# Mutating a minibinder against the human macrophage mannose receptor

The surface this binder covers on the human macrophage mannose receptor is a patchwork of helix, strand and loop, where aromatic and aliphatic side chains lie among charged ones. The binder is a 64-residue miniprotein. Every structure described here is a computed model, and every binding outcome is a prediction drawn from those models rather than a measurement.

Target sequence: GIPKCPEDWGASSRTSLCFKLYAKGKHEKKTWFESRDFCRALGGDLASINNKEEQQTIWRLITASGSYHKLFWLGLTYGSPSEGFTWSDGSPVSYENWAYGEPNNYQNVEYCGELKGDPTMSWNDINCEHLNNWICQIQKGQTPKPD

Starting binder sequence: MSEMMKLYKKYKKQGKGKITLKVAKSYLETLIELADDRPEITDEMIEEAKKLVKLVEKDEAENQ

Co-folded model of the target and the binder:
Amino acid sequence: GIPKCPEDWGASSRTSLCFKLYAKGKHEKKTWFESRDFCRALGGDLASINNKEEQQTIWRLITASGSYHKLFWLGLTYGSPSEGFTWSDGSPVSYENWAYGEPNNYQNVEYCGELKGDPTMSWNDINCEHLNNWICQIQKGQTPKPD
Amino acid sequence: MSEMMKLYKKYKKQGKGKITLKVAKSYLETLIELADDRPEITDEMIEEAKKLVKLVEKDEAENQ
């Protein structure tokens, strides 16, 4: 059969990824590193957005859950001056949707990328230690471990 | 004009989709929460979100 996403994950129809939003109350929000580790403990990673279809899939999850304008960690992290931002899952950052004036990374300060849950679906770089909501990804056909 | 107000007006014009009262209120609460530590969230944005809540309230009352 064709690999599918788990019932509570959103499927990207033409790619191999499933996404799940984690919108939490103040005391349950996580740093970028904590969020990455959470998603990896499920068997996945923080979400990468590699094309407009994946972006649209996440937008549909945001609209379905009423999470308008909430901010979510993506797998974006600053690698080095020569690499710039990279995806934590190892995929190349080729599709970009940075907000106007972003990224504005300060020299040699590690920054991470967050998604603005509005119709722009734009990205912003911010200190990785901020507490935020997050988005996990897994591969189609994968069964996530208990979260 | 915020992206949420643009989206509301787009849905009203097209007659497709809508922003529910629950969603409009959640959006306002999110902006208020973010304003504590995000300087890009302005009083003007919050006031516009309050206006959006009122518009959606009026729409839902008229459809009942």

On the target, the site includes W59 in a helix, H69, K70, L71 and E114 in strands, and G66, Y68, D118, P119, T120 and H130 in loops. Each step makes a mutation in the baseline, meaning the best binder so far, and is judged against it.

## Step 1: E3->H

E3 sits in the binder's first helix. The starting design has no reliable placement on the target, so its contacts are unknown. Should E3->H be a priority when choosing binders to make?

No, predicted binding falls. The histidine variant cannot be placed reliably either, leaving no contacts to explain the drop.

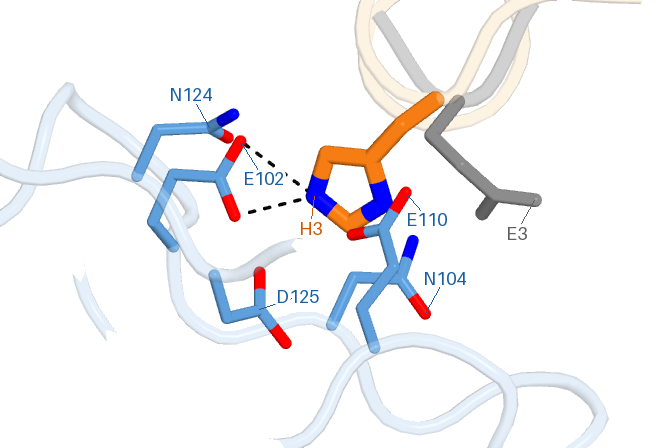
E3->H, with the old binder laid onto the new pose, shows the old side chain in gray, the new one in orange and target E102, N104, E110, N124 and D125 in blue. These views use one predicted model apiece and draw its polar contacts as dashes; the discussion ignores those that don't recur across predictions.

## Step 2: R38->L

R38 lies in a binder loop, with no partners that can be assigned in this baseline. Does R38->L hurt or help?

It hurts predicted binding. Leucine replaces a charged side chain with a greasy one, but the pose stays uncertain and so does the cause.

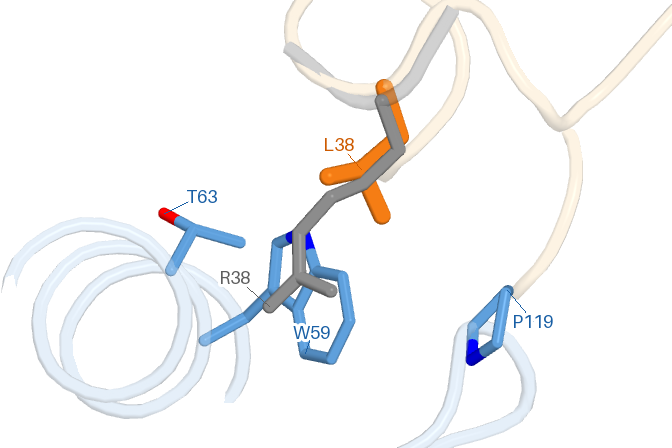
R38->L is shown with target W59, T63 and P119, the old binder laid onto the new pose.

## Step 3: D36->E

D36 belongs to the binder's second helix, and its contacts are likewise unknown. Is D36->E an upgrade?

Yes, a predicted upgrade, and it becomes the baseline. The binder now takes a credible pose, in which E36 just grazes target K26. So faint a contact is unlikely to explain the gain. Glutamate's extra methylene makes it a better helix former than aspartate, which may steady this part of the binder.

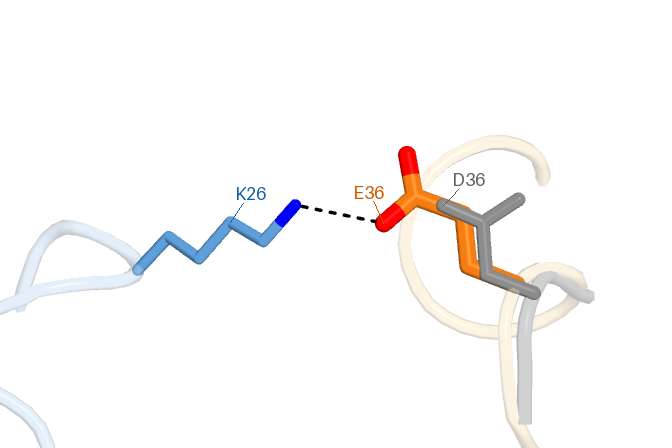
D36->E is shown beside target K26.

## Step 4: L31->M

L31, in the second helix, rests against target H69. Is binding preserved, improved or reduced after L31->M?

Reduced, the prediction says. Methionine still lies against H69, and binder S26 gains a hydrogen bond to the backbone of target G66, so the contacts do not account for the loss. Perhaps leucine's shape fits the ring better than a flexible, unbranched chain does.

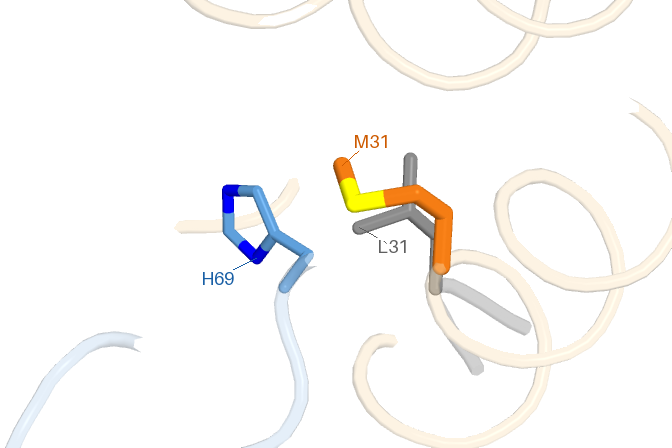
L31->M is shown with target H69.

## Step 5: E40->N

E40 is a binder loop residue with no consistent partner on the target. Does E40->N deserve priority?

No, binding is expected to fall. The model loses its confidence in where the binder sits. With no direct contact at stake, the effect may come through loop shape or overall charge.

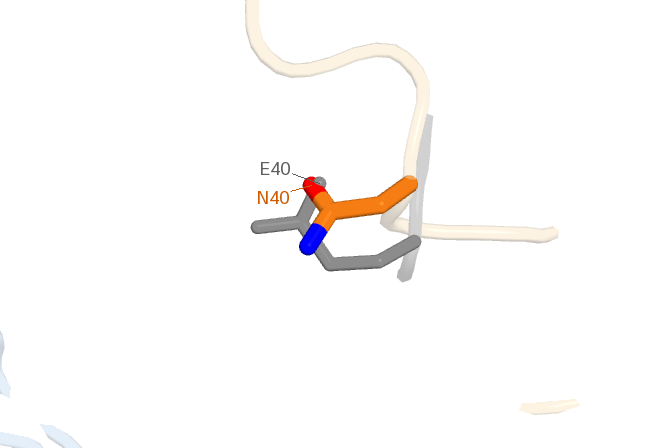
E40->N is shown with no target residue near enough to draw.

## Step 6: S26->T

S26, in the second helix, brushes target G66 and K70. Does S26->T help or hurt?

It hurts predicted binding badly, and the pose becomes unreliable. Threonine keeps the hydroxyl but branches right next to the backbone, a shape that helices tend to disfavor and that may fit poorly here.

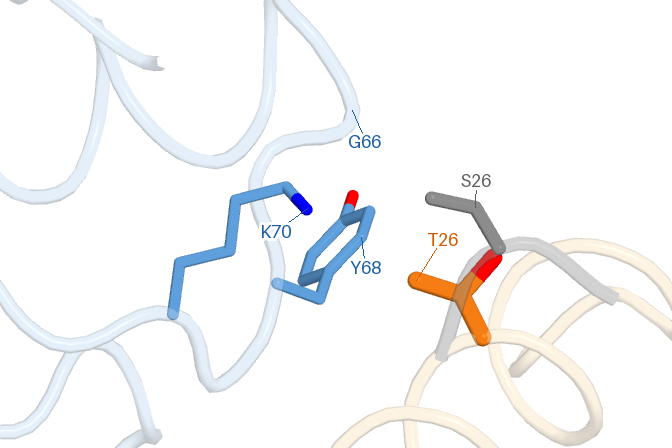
S26->T is shown near target G66, Y68 and K70.

## Step 7: E36->Q

Farther along that helix, E36 makes only glancing contact with target K26. Is E36->Q an upgrade?

No, more of a sidegrade in the prediction, so E36 stays. Glutamine has no lasting contact with the target, yet does about as well without the negative charge. This suggests that length or helix preference matters more here than attraction to the lysine.

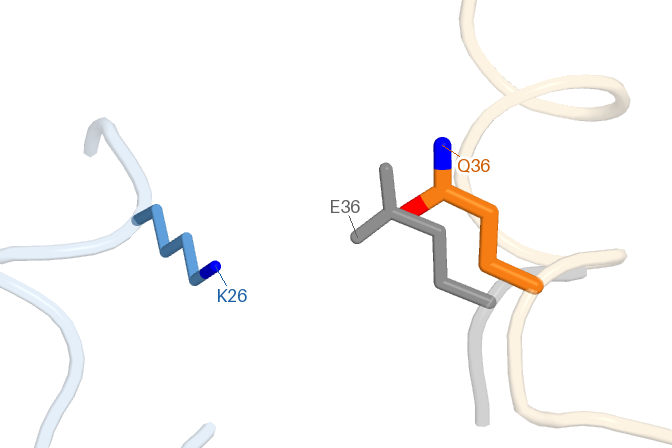
E36->Q is shown alongside target K26.

## Step 8: D37->A

D37, in the loop after the binder's second helix, lightly touches target H130. Does D37->A preserve, improve or reduce binding?

It sharply reduces computed binding, and no dependable pose remains. That is a large cost for so light a contact. Aspartate often shapes turns by hydrogen bonding to nearby backbone, so alanine may remove support that the loop needs.

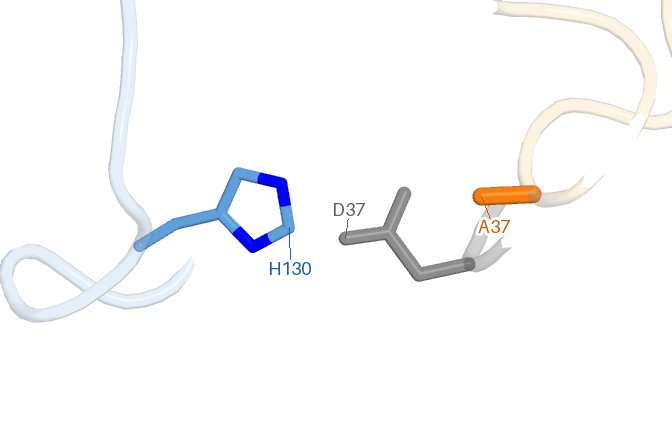
D37->A is shown with target H130.

## Step 9: L34->I

L34, in the second helix, makes a hydrophobic contact with target L71. Is L34->I one to prioritize?

No, predicted binding falls steeply, and the binder can no longer be placed with confidence. Isoleucine matches leucine in size and greasiness, which points to shape. Moving the branch toward the backbone may spoil the fit against L71 or strain the helix.

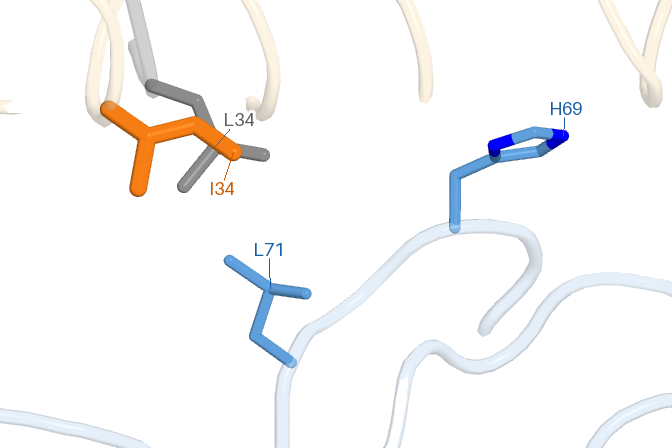
L34->I is shown next to target H69 and L71.

## Step 10: E3->L

In the current baseline, E3 of the first helix lies against the target loop of D118, P119 and T120. Does E3->L hurt or help?

It hurts modelled binding, and the pose turns uncertain. That target loop is partly polar, and it may accommodate glutamate's flexible stem and carboxylate better than a wholly nonpolar side chain.

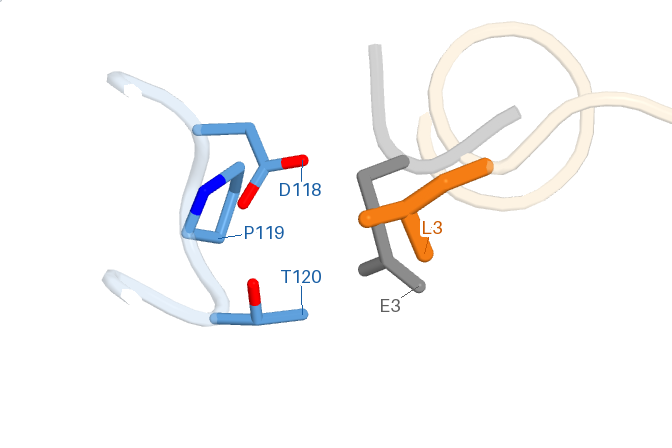
E3->L is shown with target D118, P119 and T120.

## Step 11: S26->D

Back in the second helix, S26 is only just in reach of target G66 and K70. Is S26->D an upgrade?

Yes, it is predicted to be, and it joins E36 in the baseline. Aspartate forms a salt bridge with K70. Putting a negative charge near that lysine probably turns a marginal contact into a useful one, without threonine's branch beside the backbone.

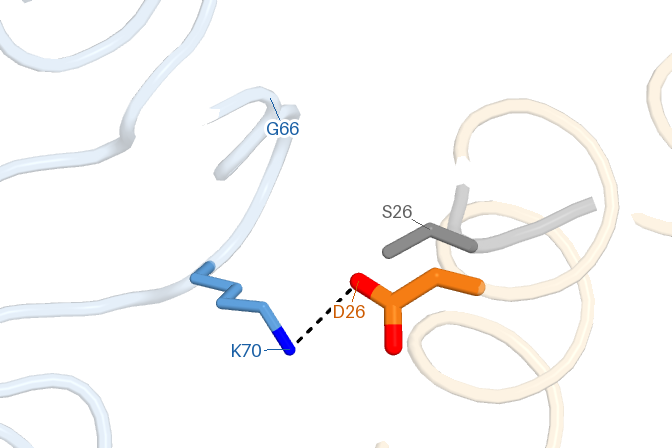
S26->D is shown beside target G66 and K70.

## Step 12: M4->Y

M4, in the first helix, leans on the ring of target Y68. Is binding preserved, improved or reduced following M4->Y?

Greatly reduced in the prediction, with no trustworthy pose left. Methionine can bend to follow an aromatic surface, whereas a broad, rigid tyrosine may not fit the same space.

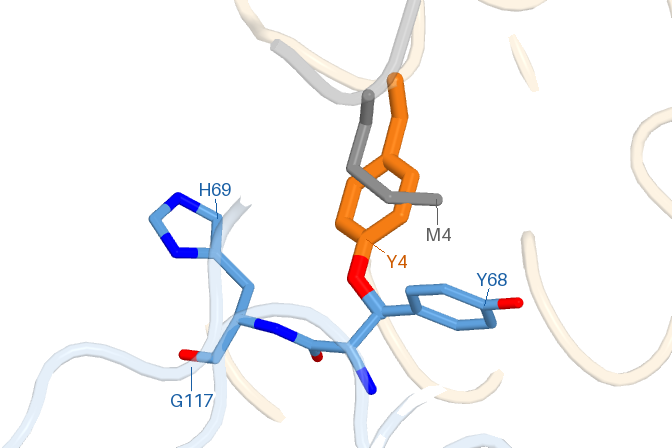
M4->Y is shown among target Y68, H69 and G117.

## Step 13: V23->D

V23, in the second helix, sits against target G66 and Y68. Should V23->D move up the list of binders to make?

Yes, predicted binding rises by a large margin, and this becomes the baseline. D23 keeps the contact with Y68 but not with G66, and binder D26 loses its salt bridge to target K70.

These contacts do not explain the gain. Removing valine's branch from the helix could help, as could a polar group at a partly exposed spot. Evidently a design can improve in the prediction while giving up an attractive-looking interaction.

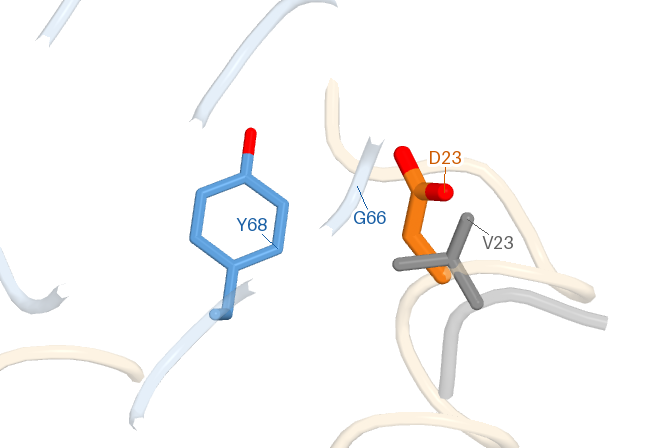
V23->D is shown with target G66 and Y68.

## Step 14: E3->Y

E3 in the first helix still rests on target D118, P119 and T120. Does E3->Y help or hurt?

It hurts predicted binding severely. Tyrosine reaches target W59, Y68 and P119, and the salt bridge from binder D26 to target K70 returns. However, position 3 lets go of D118 and T120, and binder L7 loses its packing against W59 and P119. The ring may be displacing a neighbor that suits this surface better.

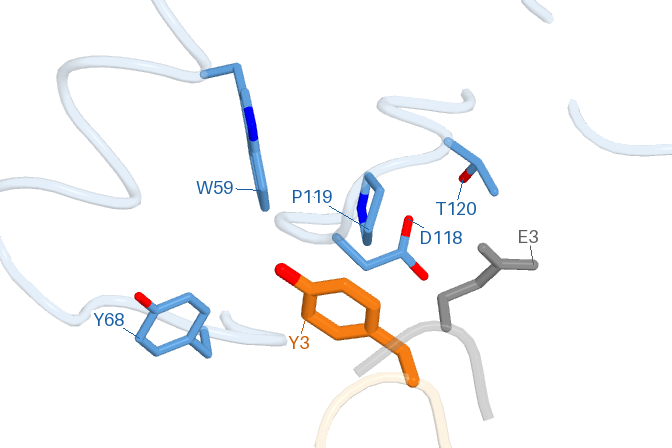
E3->Y is shown with target W59, Y68, D118, P119 and T120.

## Step 15: Y27->L

Y27, in the second helix, lies against both Y68 and H69 of the target. Is Y27->L an upgrade?

No, it is a major predicted downgrade, and the binder's placement becomes doubtful. Leucine is hydrophobic, but it probably lacks the reach and flat face needed to cover both target rings. It also has no hydroxyl.

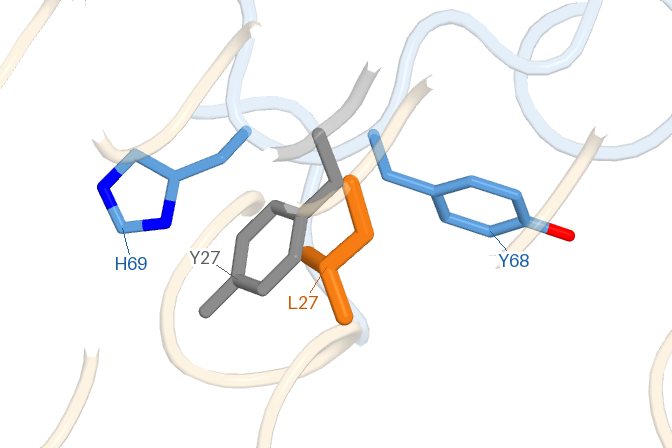
Y27->L is shown with target Y68 and H69, the variant laid onto the earlier design's pose.

## Step 16: L31->V

One helical turn along, binder L31 contacts target H69. Does L31->V leave binding preserved, improved or reduced?

Computed binding is much reduced. Valine makes no sustained contact with the target, probably because it is too short to reach H69. Since methionine reaches the ring and still does worse than leucine, both length and shape seem to count.

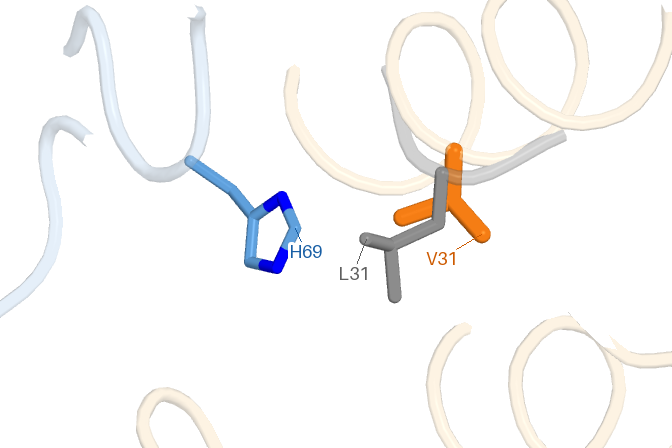
L31->V is shown near target H69.

## Step 17: R38->Y

In this baseline, loop residue R38 forms a salt bridge with target E114, and both hydrogen bonds to and lies against target H130. Is R38->Y worth prioritizing?

No, binding is predicted to fall a long way, and the model finds no convincing pose. Tyrosine can stack and hydrogen bond, but like the leucine tried earlier, it has no positive charge to offer E114. That is a plausible cause of the loss.

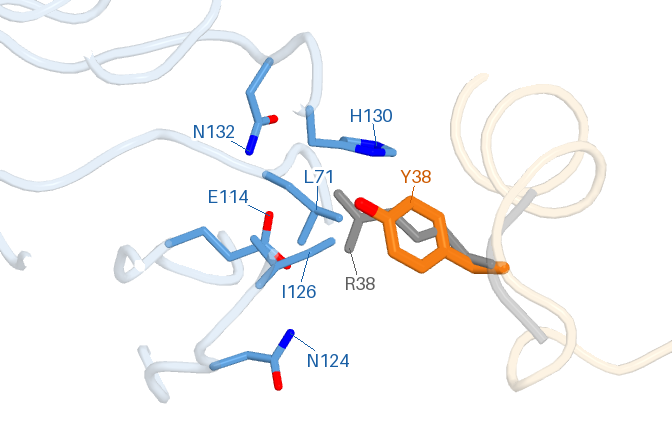
R38->Y is shown with target L71, E114, N124, I126, H130 and N132, the variant laid onto the earlier design's pose.

## Step 18: E3->K

E3 in the first helix packs against target D118, P119 and T120. Does reversing its charge with E3->K hurt or help?

It hurts predicted binding a great deal, and the pose is no longer reliable. Lysine might seem a natural partner for D118, but simple charge pairing does not explain this result. An acidic residue near the start of a helix tends to stabilize it, a benefit that histidine, leucine, tyrosine and lysine may all forfeit.

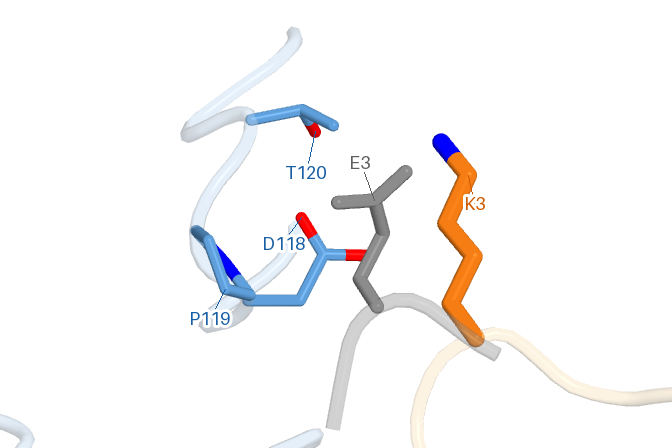
E3->K is shown beside target D118, P119 and T120.

## The final design: V23->D + S26->D + D36->E

The best design overall is the baseline from step 13. Its predicted binding is far better than that of the starting design, and its interface is modelled with confidence.

Final binder sequence: MSEMMKLYKKYKKQGKGKITLKDAKDYLETLIELAEDRPEITDEMIEEAKKLVKLVEKDEAENQ

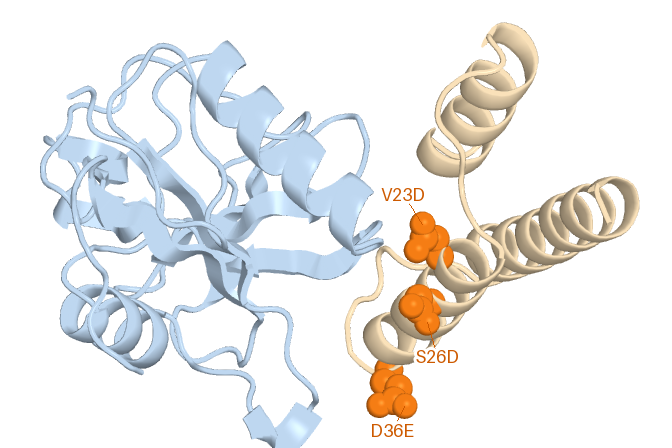
The whole final complex has the target in pale blue and the binder in pale orange, with the side chains from V23->D + S26->D + D36->E as orange spheres.

## What this target wants from a binder

The predictions favor close-fitting side chains along the target's stretch from Y68 to L71. From the binder's second helix, aromatic Y27 covers target Y68 and H69, while L31 meets H69 and L34 meets L71. From the first helix, flexible M4 also rests on Y68. Binder L7 contacts target W59 and P119, and binder T30 contacts target K70, though neither position is tested by mutation.

Around that packing, they favor particular charges: glutamate at binder position 3 against the target loop from D118 to T120, and arginine at 38 for target E114 and H130. Aspartate is preferred at binder position 23, against target Y68, and at 26, although its salt bridge is absent from the final model. Binder position 36 does about equally well with glutamate or glutamine, and D37 and E40 are best kept despite having little or no contact.

The predictions argue against trading M4 or E3 for a bulky ring, shrinking Y27 or L31, or losing the original charge at 3 or 38. They also disfavor introducing a branch next to the backbone at binder positions 26, 31 and 34, however conservative the swap looks.